# Design review: a helical minibinder against a DUF3848 protein

The binder covers a mostly helical surface on a DUF3848 domain-containing protein from Bacillota. Proline, isoleucine, tyrosine and alanine side chains form a largely nonpolar strip there, with an asparagine and two acidic residues toward one end.

Target sequence: MNYQEYRQSLNQRLTDKVQRELSSFREEMQAKTPQEIYDAAYQIAMKNEIADCFSNADYSPQAAKAFMKSPNLLQDVYEEWLGREDSHMDELRQTIADFKSYMVKTEKILSGKER

Starting binder, 63 residues: SEKKMKFVKRLAKSFASILELMREQIDKITDPEKKEEDEKLYKEAKESFGKLLKKLEERAKKE

Here is the predicted structure of the unmutated complex.
Amino acid sequence: MNYQEYRQSLNQRLTDKVQRELSSFREEMQAKTPQEIYDAAYQIAMKNEIADCFSNADYSPQAAKAFMKSPNLLQDVYEEWLGREDSHMDELRQTIADFKSYMVKTEKILSGKER
Amino acid sequence: SEKKMKFVKRLAKSFASILELMREQIDKITDPEKKEEDEKLYKEAKESFGKLLKKLEERAKKE
Repeated sequence: MNYQEYRQSLNQRLTDKVQRELSSFREEMQAKTPQEIYDAAYQIAMKNEIADCFSNADYSPQAAKAFMKSPNLLQDVYEEWLGREDSHMDELRQTIADFKSYMVKTEKILSGKER
Repeated sequence: SEKKMKFVKRLAKSFASILELMREQIDKITDPEKKEEDEKLYKEAKESFGKLLKKLEERAKKE
């Protein structure tokens, strides 16, 4: 097996691992109530995005092997993503906050507050 | 941008799958009061996802 074949094989194994972890997570969701599924909407969406990232990635053999050591790589990456200030959830929260500020500012102008 | 629009499209697929999961669980409910309550939740989720996707699409087009 040459280097490129070895690298491709490791990345395929990594993709397959993350896909199995995603399937297990989805099976857990199939036992949840509608409210629990809705409350987990961000987690479901982000785990789908994380799995897509791994499917499209081309890691070095060293990096791929390091990732494969994790017992639940999908969960580990999701938890790391939650700890970042620039997560997609923070972007969503910022959009809502901007809209709330706009609505409050517009209400003040229309109510004629002069101070 | 093309990358932000691609992300919005994938997010839309995720929201559709979330709604399908909710629908599957709602169809299992036998208590009429509980089923009606979760049907309202489903409608709210669909509206919320739709509004968010529309705003994200508009933002992605401006870039």

All structures and binding effects here are computed estimates, still to be confirmed by experiment.

On the binder's first helix, Phe7 rests against target Glu49, Arg10 forms salt bridges with target Glu49 and Asp52, and Ser14 hydrogen bonds to target Asn48. Binder Ile18, Leu21, Met22 and Ile26 follow the nonpolar strip, and Gln25 hydrogen bonds to the backbone of target Gln30. The second helix adds Asp38, Leu41, Ala45 and Phe49 around target Pro34 and Tyr38. Each trial modifies the template, meaning the best design so far.

## Trial 1: Leu11 to Glu and Lys55 to Tyr

Changing binder Leu11 to Glu and Lys55 to Tyr is expected to weaken the complex greatly. Leu11 only grazes target Ala45 and Glu49, and Lys55 has no lasting target contact. The variant cannot be placed reliably on the target. A glutamate near Glu49 could be repelled, but the two changes cannot be judged separately.

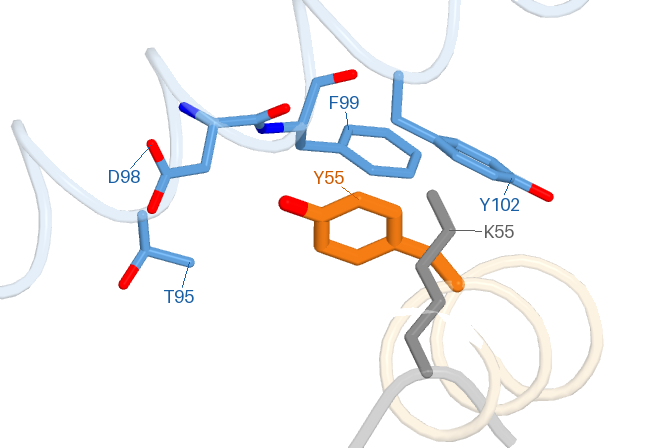
Binder Lys55 to Tyr with target Thr95, Asp98, Phe99 and Tyr102; close-ups show the old side chain in gray, the new in orange and target residues in blue. Each close-up shows one of several predicted models, with close polar atoms joined by dashes; only those that persist from model to model count as bonds in the text.

## Trial 2: Met22 to Val

Changing binder Met22 to Val makes predicted binding much weaker. The methionine lies against target Ile37 and Tyr38, and with valine no dependable binding arrangement emerges. Valine is shorter and less suited to a helix, so it probably cannot fill the same space.

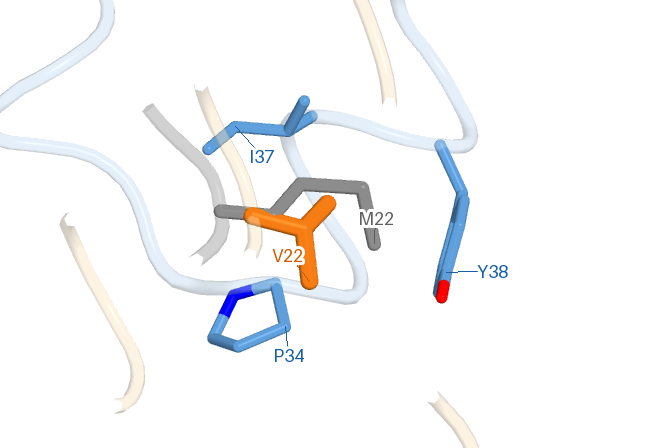
Binder Met22 to Val, with target Pro34, Ile37 and Tyr38.

## Trial 3: Leu52 to Gly

Against the template, Leu52 to Gly is predicted to give a poorer binder. Neither residue holds a contact with the target, so the interface does not explain the loss. Glycine may loosen the binder's second helix or its internal packing.

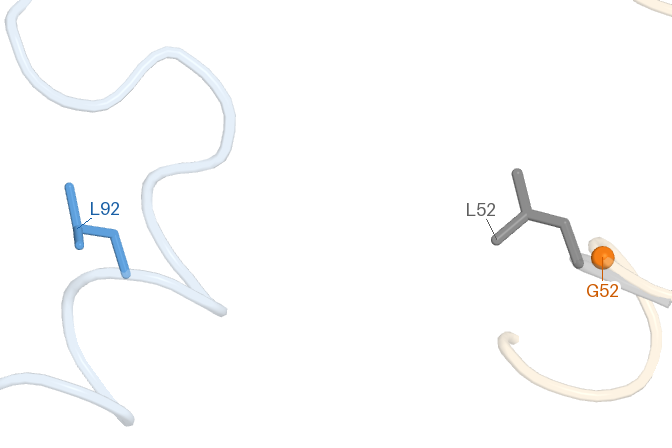
Binder Leu52 to Gly, with target Leu92.

## Trial 4: Ser48 to Asn and Phe49 to Val

For binder Ser48 to Asn with Phe49 to Val, the predicted outcome is a large loss of affinity. Ser48 just brushes target Tyr38, while the Phe49 ring sits against target Tyr38 and Ala41. The variant's placement is uncertain. Losing the aromatic surface is a plausible cause, though neither change is tested alone.

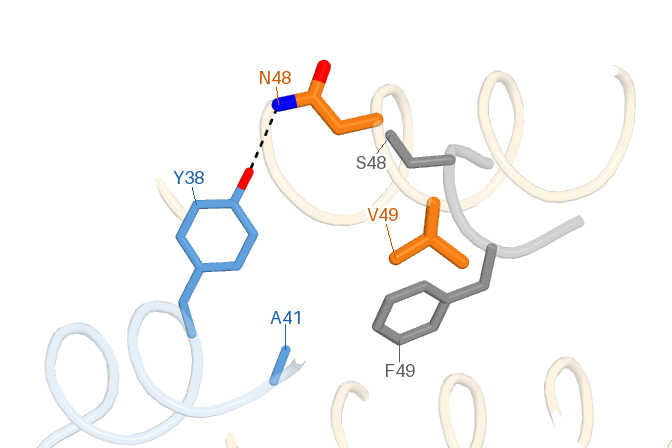
Binder Ser48 to Asn and Phe49 to Val, with target Tyr38 and Ala41.

## Trial 5: Arg10 to Ala and Gln25 to Met

With binder Arg10 to Ala and Gln25 to Met, the modelled interface binds far worse. Alanine cannot form the salt bridges to target Glu49 and Asp52, and methionine lacks the amide that bonds to the backbone of target Gln30. No well-defined complex results, perhaps because polar anchors disappear at both ends of the site.

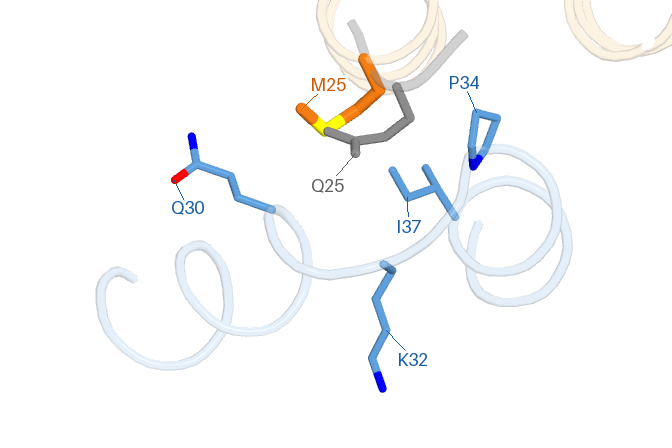
Binder Gln25 to Met, with target Gln30, Lys32, Pro34 and Ile37.

## Trial 6: Met22 to Tyr and Ile26 to Phe

The binder bearing Met22 to Tyr and Ile26 to Phe is predicted to fall far short of the template. Met22 meets target Ile37 and Tyr38, and Ile26 meets target Pro34. The variant has no reliable position on the target. Two rigid rings may be too bulky where the helix approaches so closely.

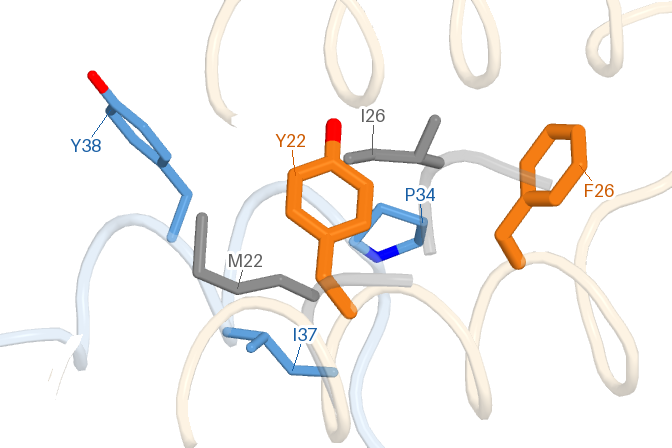
Binder Met22 to Tyr and Ile26 to Phe, with target Pro34, Ile37 and Tyr38.

## Trial 7: Leu52 to Gln

Changing binder Leu52 to Gln is expected to weaken the complex. Again, no persistent target contact exists before or after. Glutamine suits a helix much better than glycine does, so the two losses together suggest that the binder's own fold benefits from a hydrophobic side chain here.

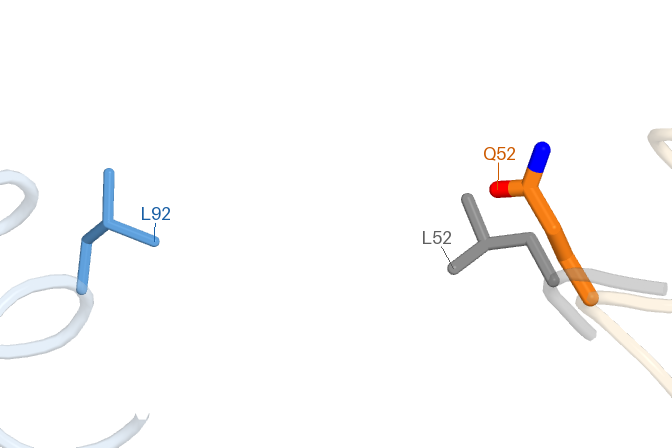
Binder Leu52 to Gln, with target Leu92.

## Trial 8: Leu21 to Met and Leu52 to Ile

Changing binder Leu21 to Met and Leu52 to Ile makes computed binding stronger. Leu21 touches only target Ile37, whereas Met21 also reaches target Gln30 and Ile44. Its longer, flexible chain appears to fit between the two target helices. Ile52 stays hydrophobic and, like leucine, has no regular target partner. The contacts point toward Met21, but the gain belongs to the pair, and both changes enter the template.

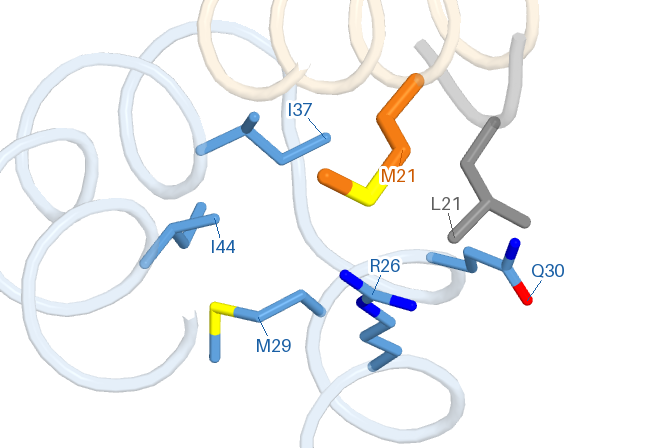
Binder Leu21 to Met, with target Arg26, Met29, Gln30, Ile37 and Ile44.

## Trial 9: Leu11 to Phe and Leu56 to Pro

Against the new template, Leu11 to Phe with Leu56 to Pro is predicted to give a much poorer binder. Binder Leu11 skims target Ala45, Leu56 keeps no target contact, and the variant cannot be positioned with confidence. Proline could break the second helix, or phenylalanine could crowd its surroundings.

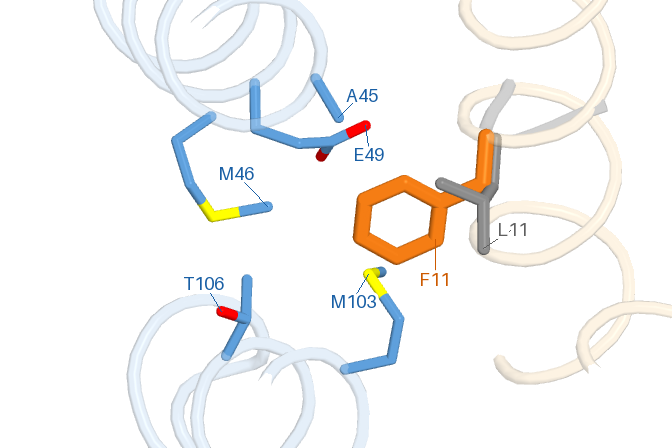
Binder Leu11 to Phe, laid onto the earlier design's pose, with target Ala45, Met46, Glu49, Met103 and Thr106.

## Trial 10: Met22 to Ala and Gln25 to Phe

For binder Met22 to Ala with Gln25 to Phe, the prediction is a steep loss of affinity. In this template Met22 covers target Pro34, Ile37 and Tyr38, more than alanine is likely to reach. Phenylalanine cannot reproduce the hydrogen bond to target Gln30. Either loss could explain why no convincing complex appears.

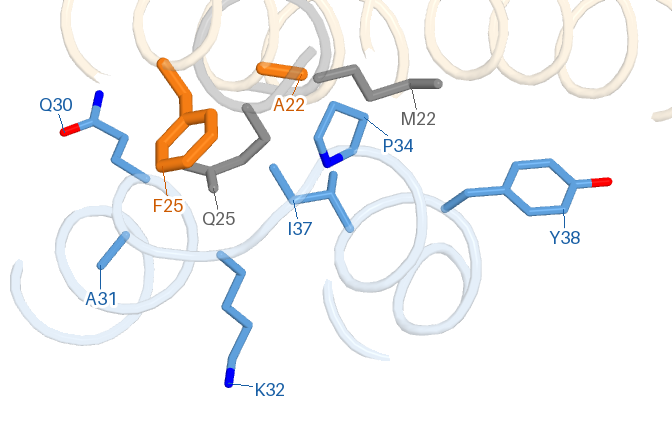
Binder Gln25 to Phe and Met22 to Ala, with target Gln30, Ala31, Lys32, Pro34, Ile37 and Tyr38.

## Trial 11: Ser17 to Glu

For the Ser17 to Glu variant, the modelled interface binds better. Binder Ser17 has no lasting partner on the target. The longer glutamate lies against target Arg26, forms a salt bridge with it and hydrogen bonds to target Asn48, while the binder shifts its position. The carboxylate probably helps by linking two polar groups beyond serine's reach. Glu17 joins Met21 and Ile52 in the template.

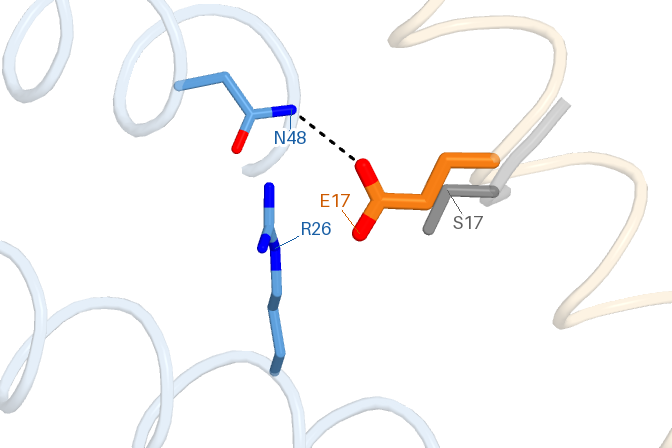
Binder Ser17 to Glu, with target Arg26 and Asn48.

## Trial 12: Gln25 to His and Asp38 to Phe

The binder bearing Gln25 to His and Asp38 to Phe is predicted to underperform the template by a wide margin. His25 touches target Thr33 and Pro34 but loses the backbone hydrogen bond to Gln30. Binder Phe38 meets Pro34 as the aspartate does. Elsewhere, binder Met21 loses target Met29 and Ile44, which it touches in this template. The missing bond and disturbed packing may both contribute.

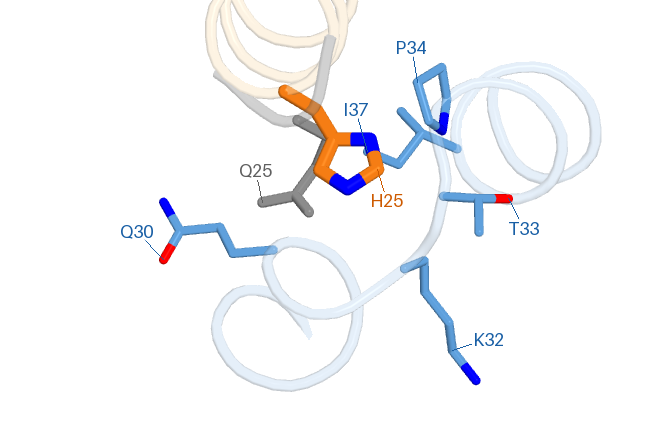
Binder Gln25 to His, with target Gln30, Lys32, Thr33, Pro34 and Ile37.

## Trial 13: Lys40 to Glu and Ser48 to Asn

Changing binder Lys40 to Glu and Ser48 to Asn is expected to leave the complex about as strong. Position 40 holds no target contact in either form. Asn48 gains a hydrogen bond to target Tyr38, but the binder shifts and its Met21 leaves target Met29, so the effects may cancel. Tolerance of Asn48 here hints that Val49 is the costly change in trial 4, although the templates differ. Neither change is kept.

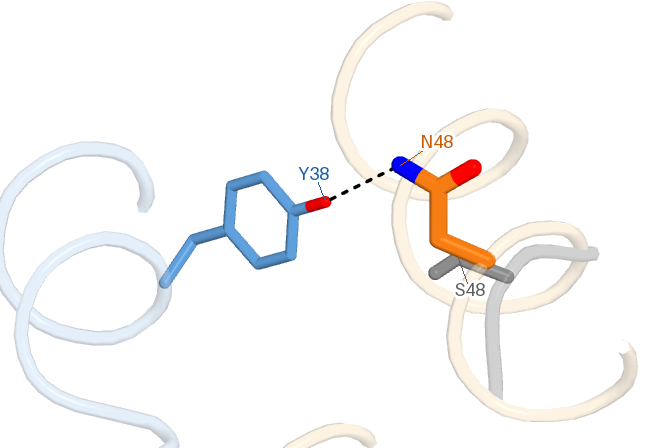
Binder Ser48 to Asn, with target Tyr38.

## Trial 14: Gln25 to Tyr

Changing binder Gln25 to Tyr makes predicted binding much weaker. The ring lies against target Lys32, Thr33 and Pro34, but the hydrogen bond to the Gln30 backbone is gone. The binder moves, and its Met22 comes away from target Tyr38. This single change suggests that glutamine helps seat the helix in a way that added ring contact cannot replace.

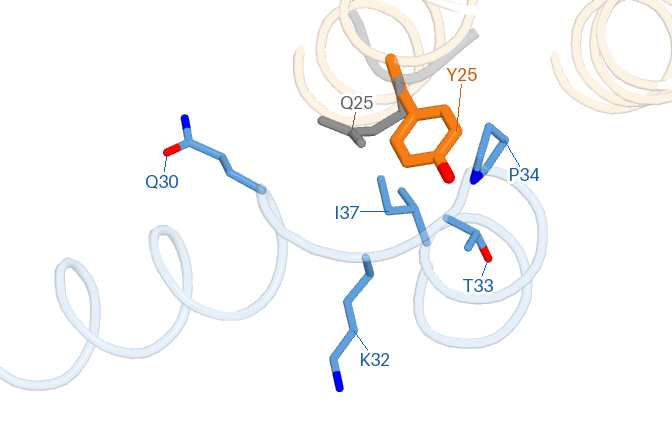
Binder Gln25 to Tyr, with target Gln30, Lys32, Thr33, Pro34 and Ile37.

## Trial 15: Lys4 to Trp and Gln25 to Tyr

Against the template, Lys4 to Trp with Gln25 to Tyr is predicted to give a far poorer binder. Binder position 4 finds no steady partner either way. Tyr25 again trades the backbone bond for contact with target Lys32 and Thr33, and the binder shifts. Tyr25 alone causes a large loss, and tryptophan does not rescue it.

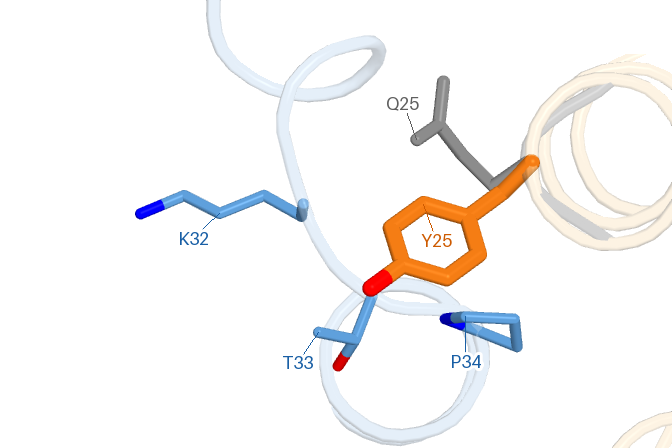
Binder Gln25 to Tyr, with the old binder laid onto the new pose beside target Lys32, Thr33 and Pro34.

## Trial 16: Lys51 to Ala

For binder Lys51 to Ala, the predicted outcome is essentially no change in affinity. Neither side chain engages the target, and both suit a helix, which probably explains the tolerance. The template keeps lysine.

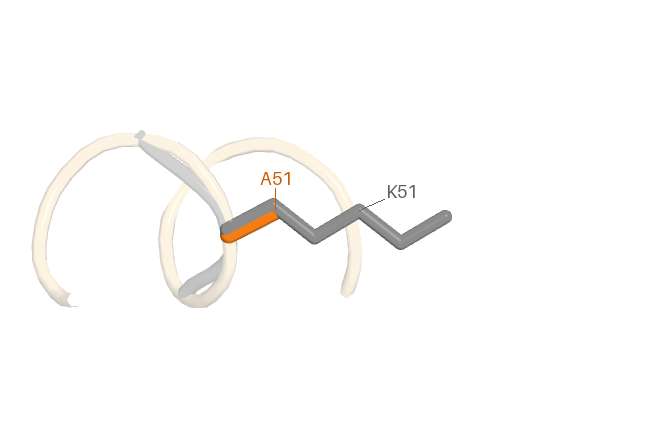
Binder Lys51 to Ala, with the old binder laid onto the new pose and no target residue near enough to draw.

## Trial 17: Ile18 to Leu

For the Ile18 to Leu variant, the computed interface binds far worse. Leucine keeps the contacts with target Ala41 and Ile44 and adds Ile37, and binder Arg10 gains packing against target Glu49. However, binder Met21 gives up target Met29, Gln30 and Ile44 while picking up Arg26. Moving the side-chain branch by one carbon seems to displace this neighbor, at a cost the new contacts do not repay.

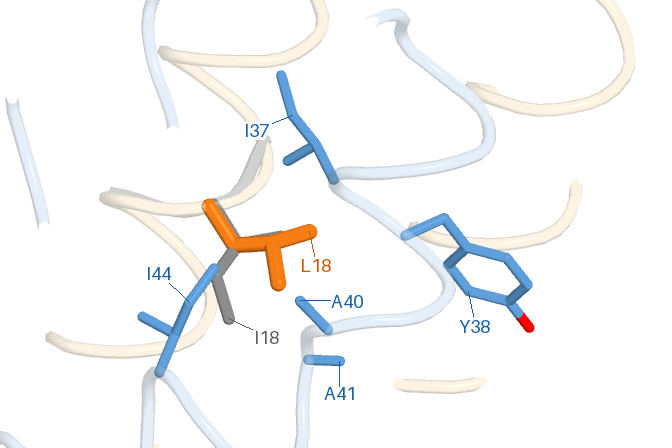
Binder Ile18 to Leu, with target Ile37, Tyr38, Ala40, Ala41 and Ile44.

## Trial 18: Leu41 to His

The binder bearing Leu41 to His is predicted to perform far below the template. Leucine nestles against target Pro34, Gln35 and Tyr38. Histidine offers only a hydrogen bond to Gln35, and binder Met21 also loses target Met29. The polar bond appears to be a poor exchange for nonpolar packing.

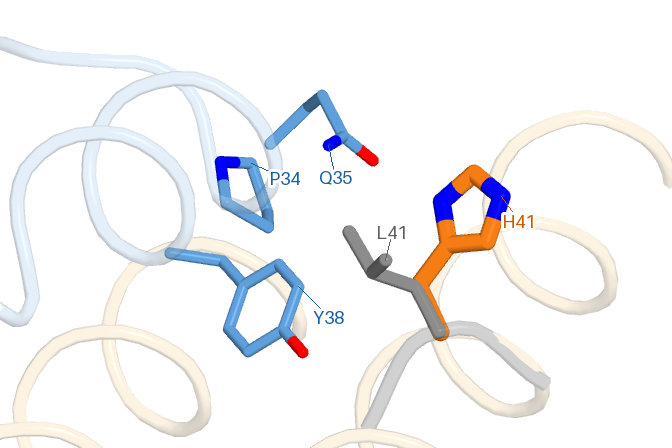
Binder Leu41 to His, with target Pro34, Gln35 and Tyr38.

## The resulting design

The best design is the template from trial 11, carrying Ser17 to Glu, Leu21 to Met and Leu52 to Ile. It is predicted to bind far better than the start, and its interface is modelled with confidence.

Final binder: SEKKMKFVKRLAKSFAEILEMMREQIDKITDPEKKEEDEKLYKEAKESFGKILKKLEERAKKE

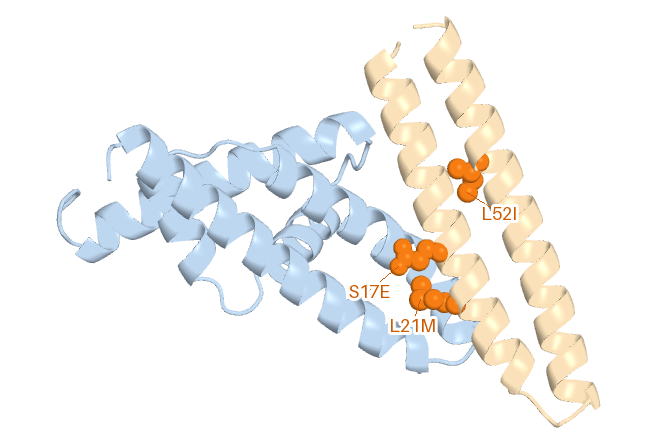
The whole final complex, with the target pale blue, the binder pale orange and the side chains that differ from the start as orange spheres.

## What this target wants from a binder

The predictions favor a closely fitted hydrophobic center. On the binder's first helix, that means Ile18 against target Ala41 and Ile44, flexible Met21 reaching target Met29, Gln30, Ile37 and Ile44, and Met22 over target Pro34, Ile37 and Tyr38. The second helix covers target Tyr38 with Leu41, Ala45 and Phe49. Single changes support Ile18, Met22 and Leu41, whereas the evidence for Met21 and Phe49 comes from paired changes, and Ala45 is untested.

Around that center, the predictions favor polar side chains with specific partners: binder Glu17 for target Arg26 and Asn48, and binder Gln25 for the backbone of target Gln30. The final design also retains Arg10 and Ser14, paired with target Glu49 and Asn48, though neither is tested alone. Away from the contacts, binder position 52 appears best kept hydrophobic.

The predictions disfavor rings at binder position 25, shorter side chains at 22, histidine at 41 and even leucine at 18. Glycine and proline in the second helix also look risky. An added contact is best judged by whether its neighbors keep theirs.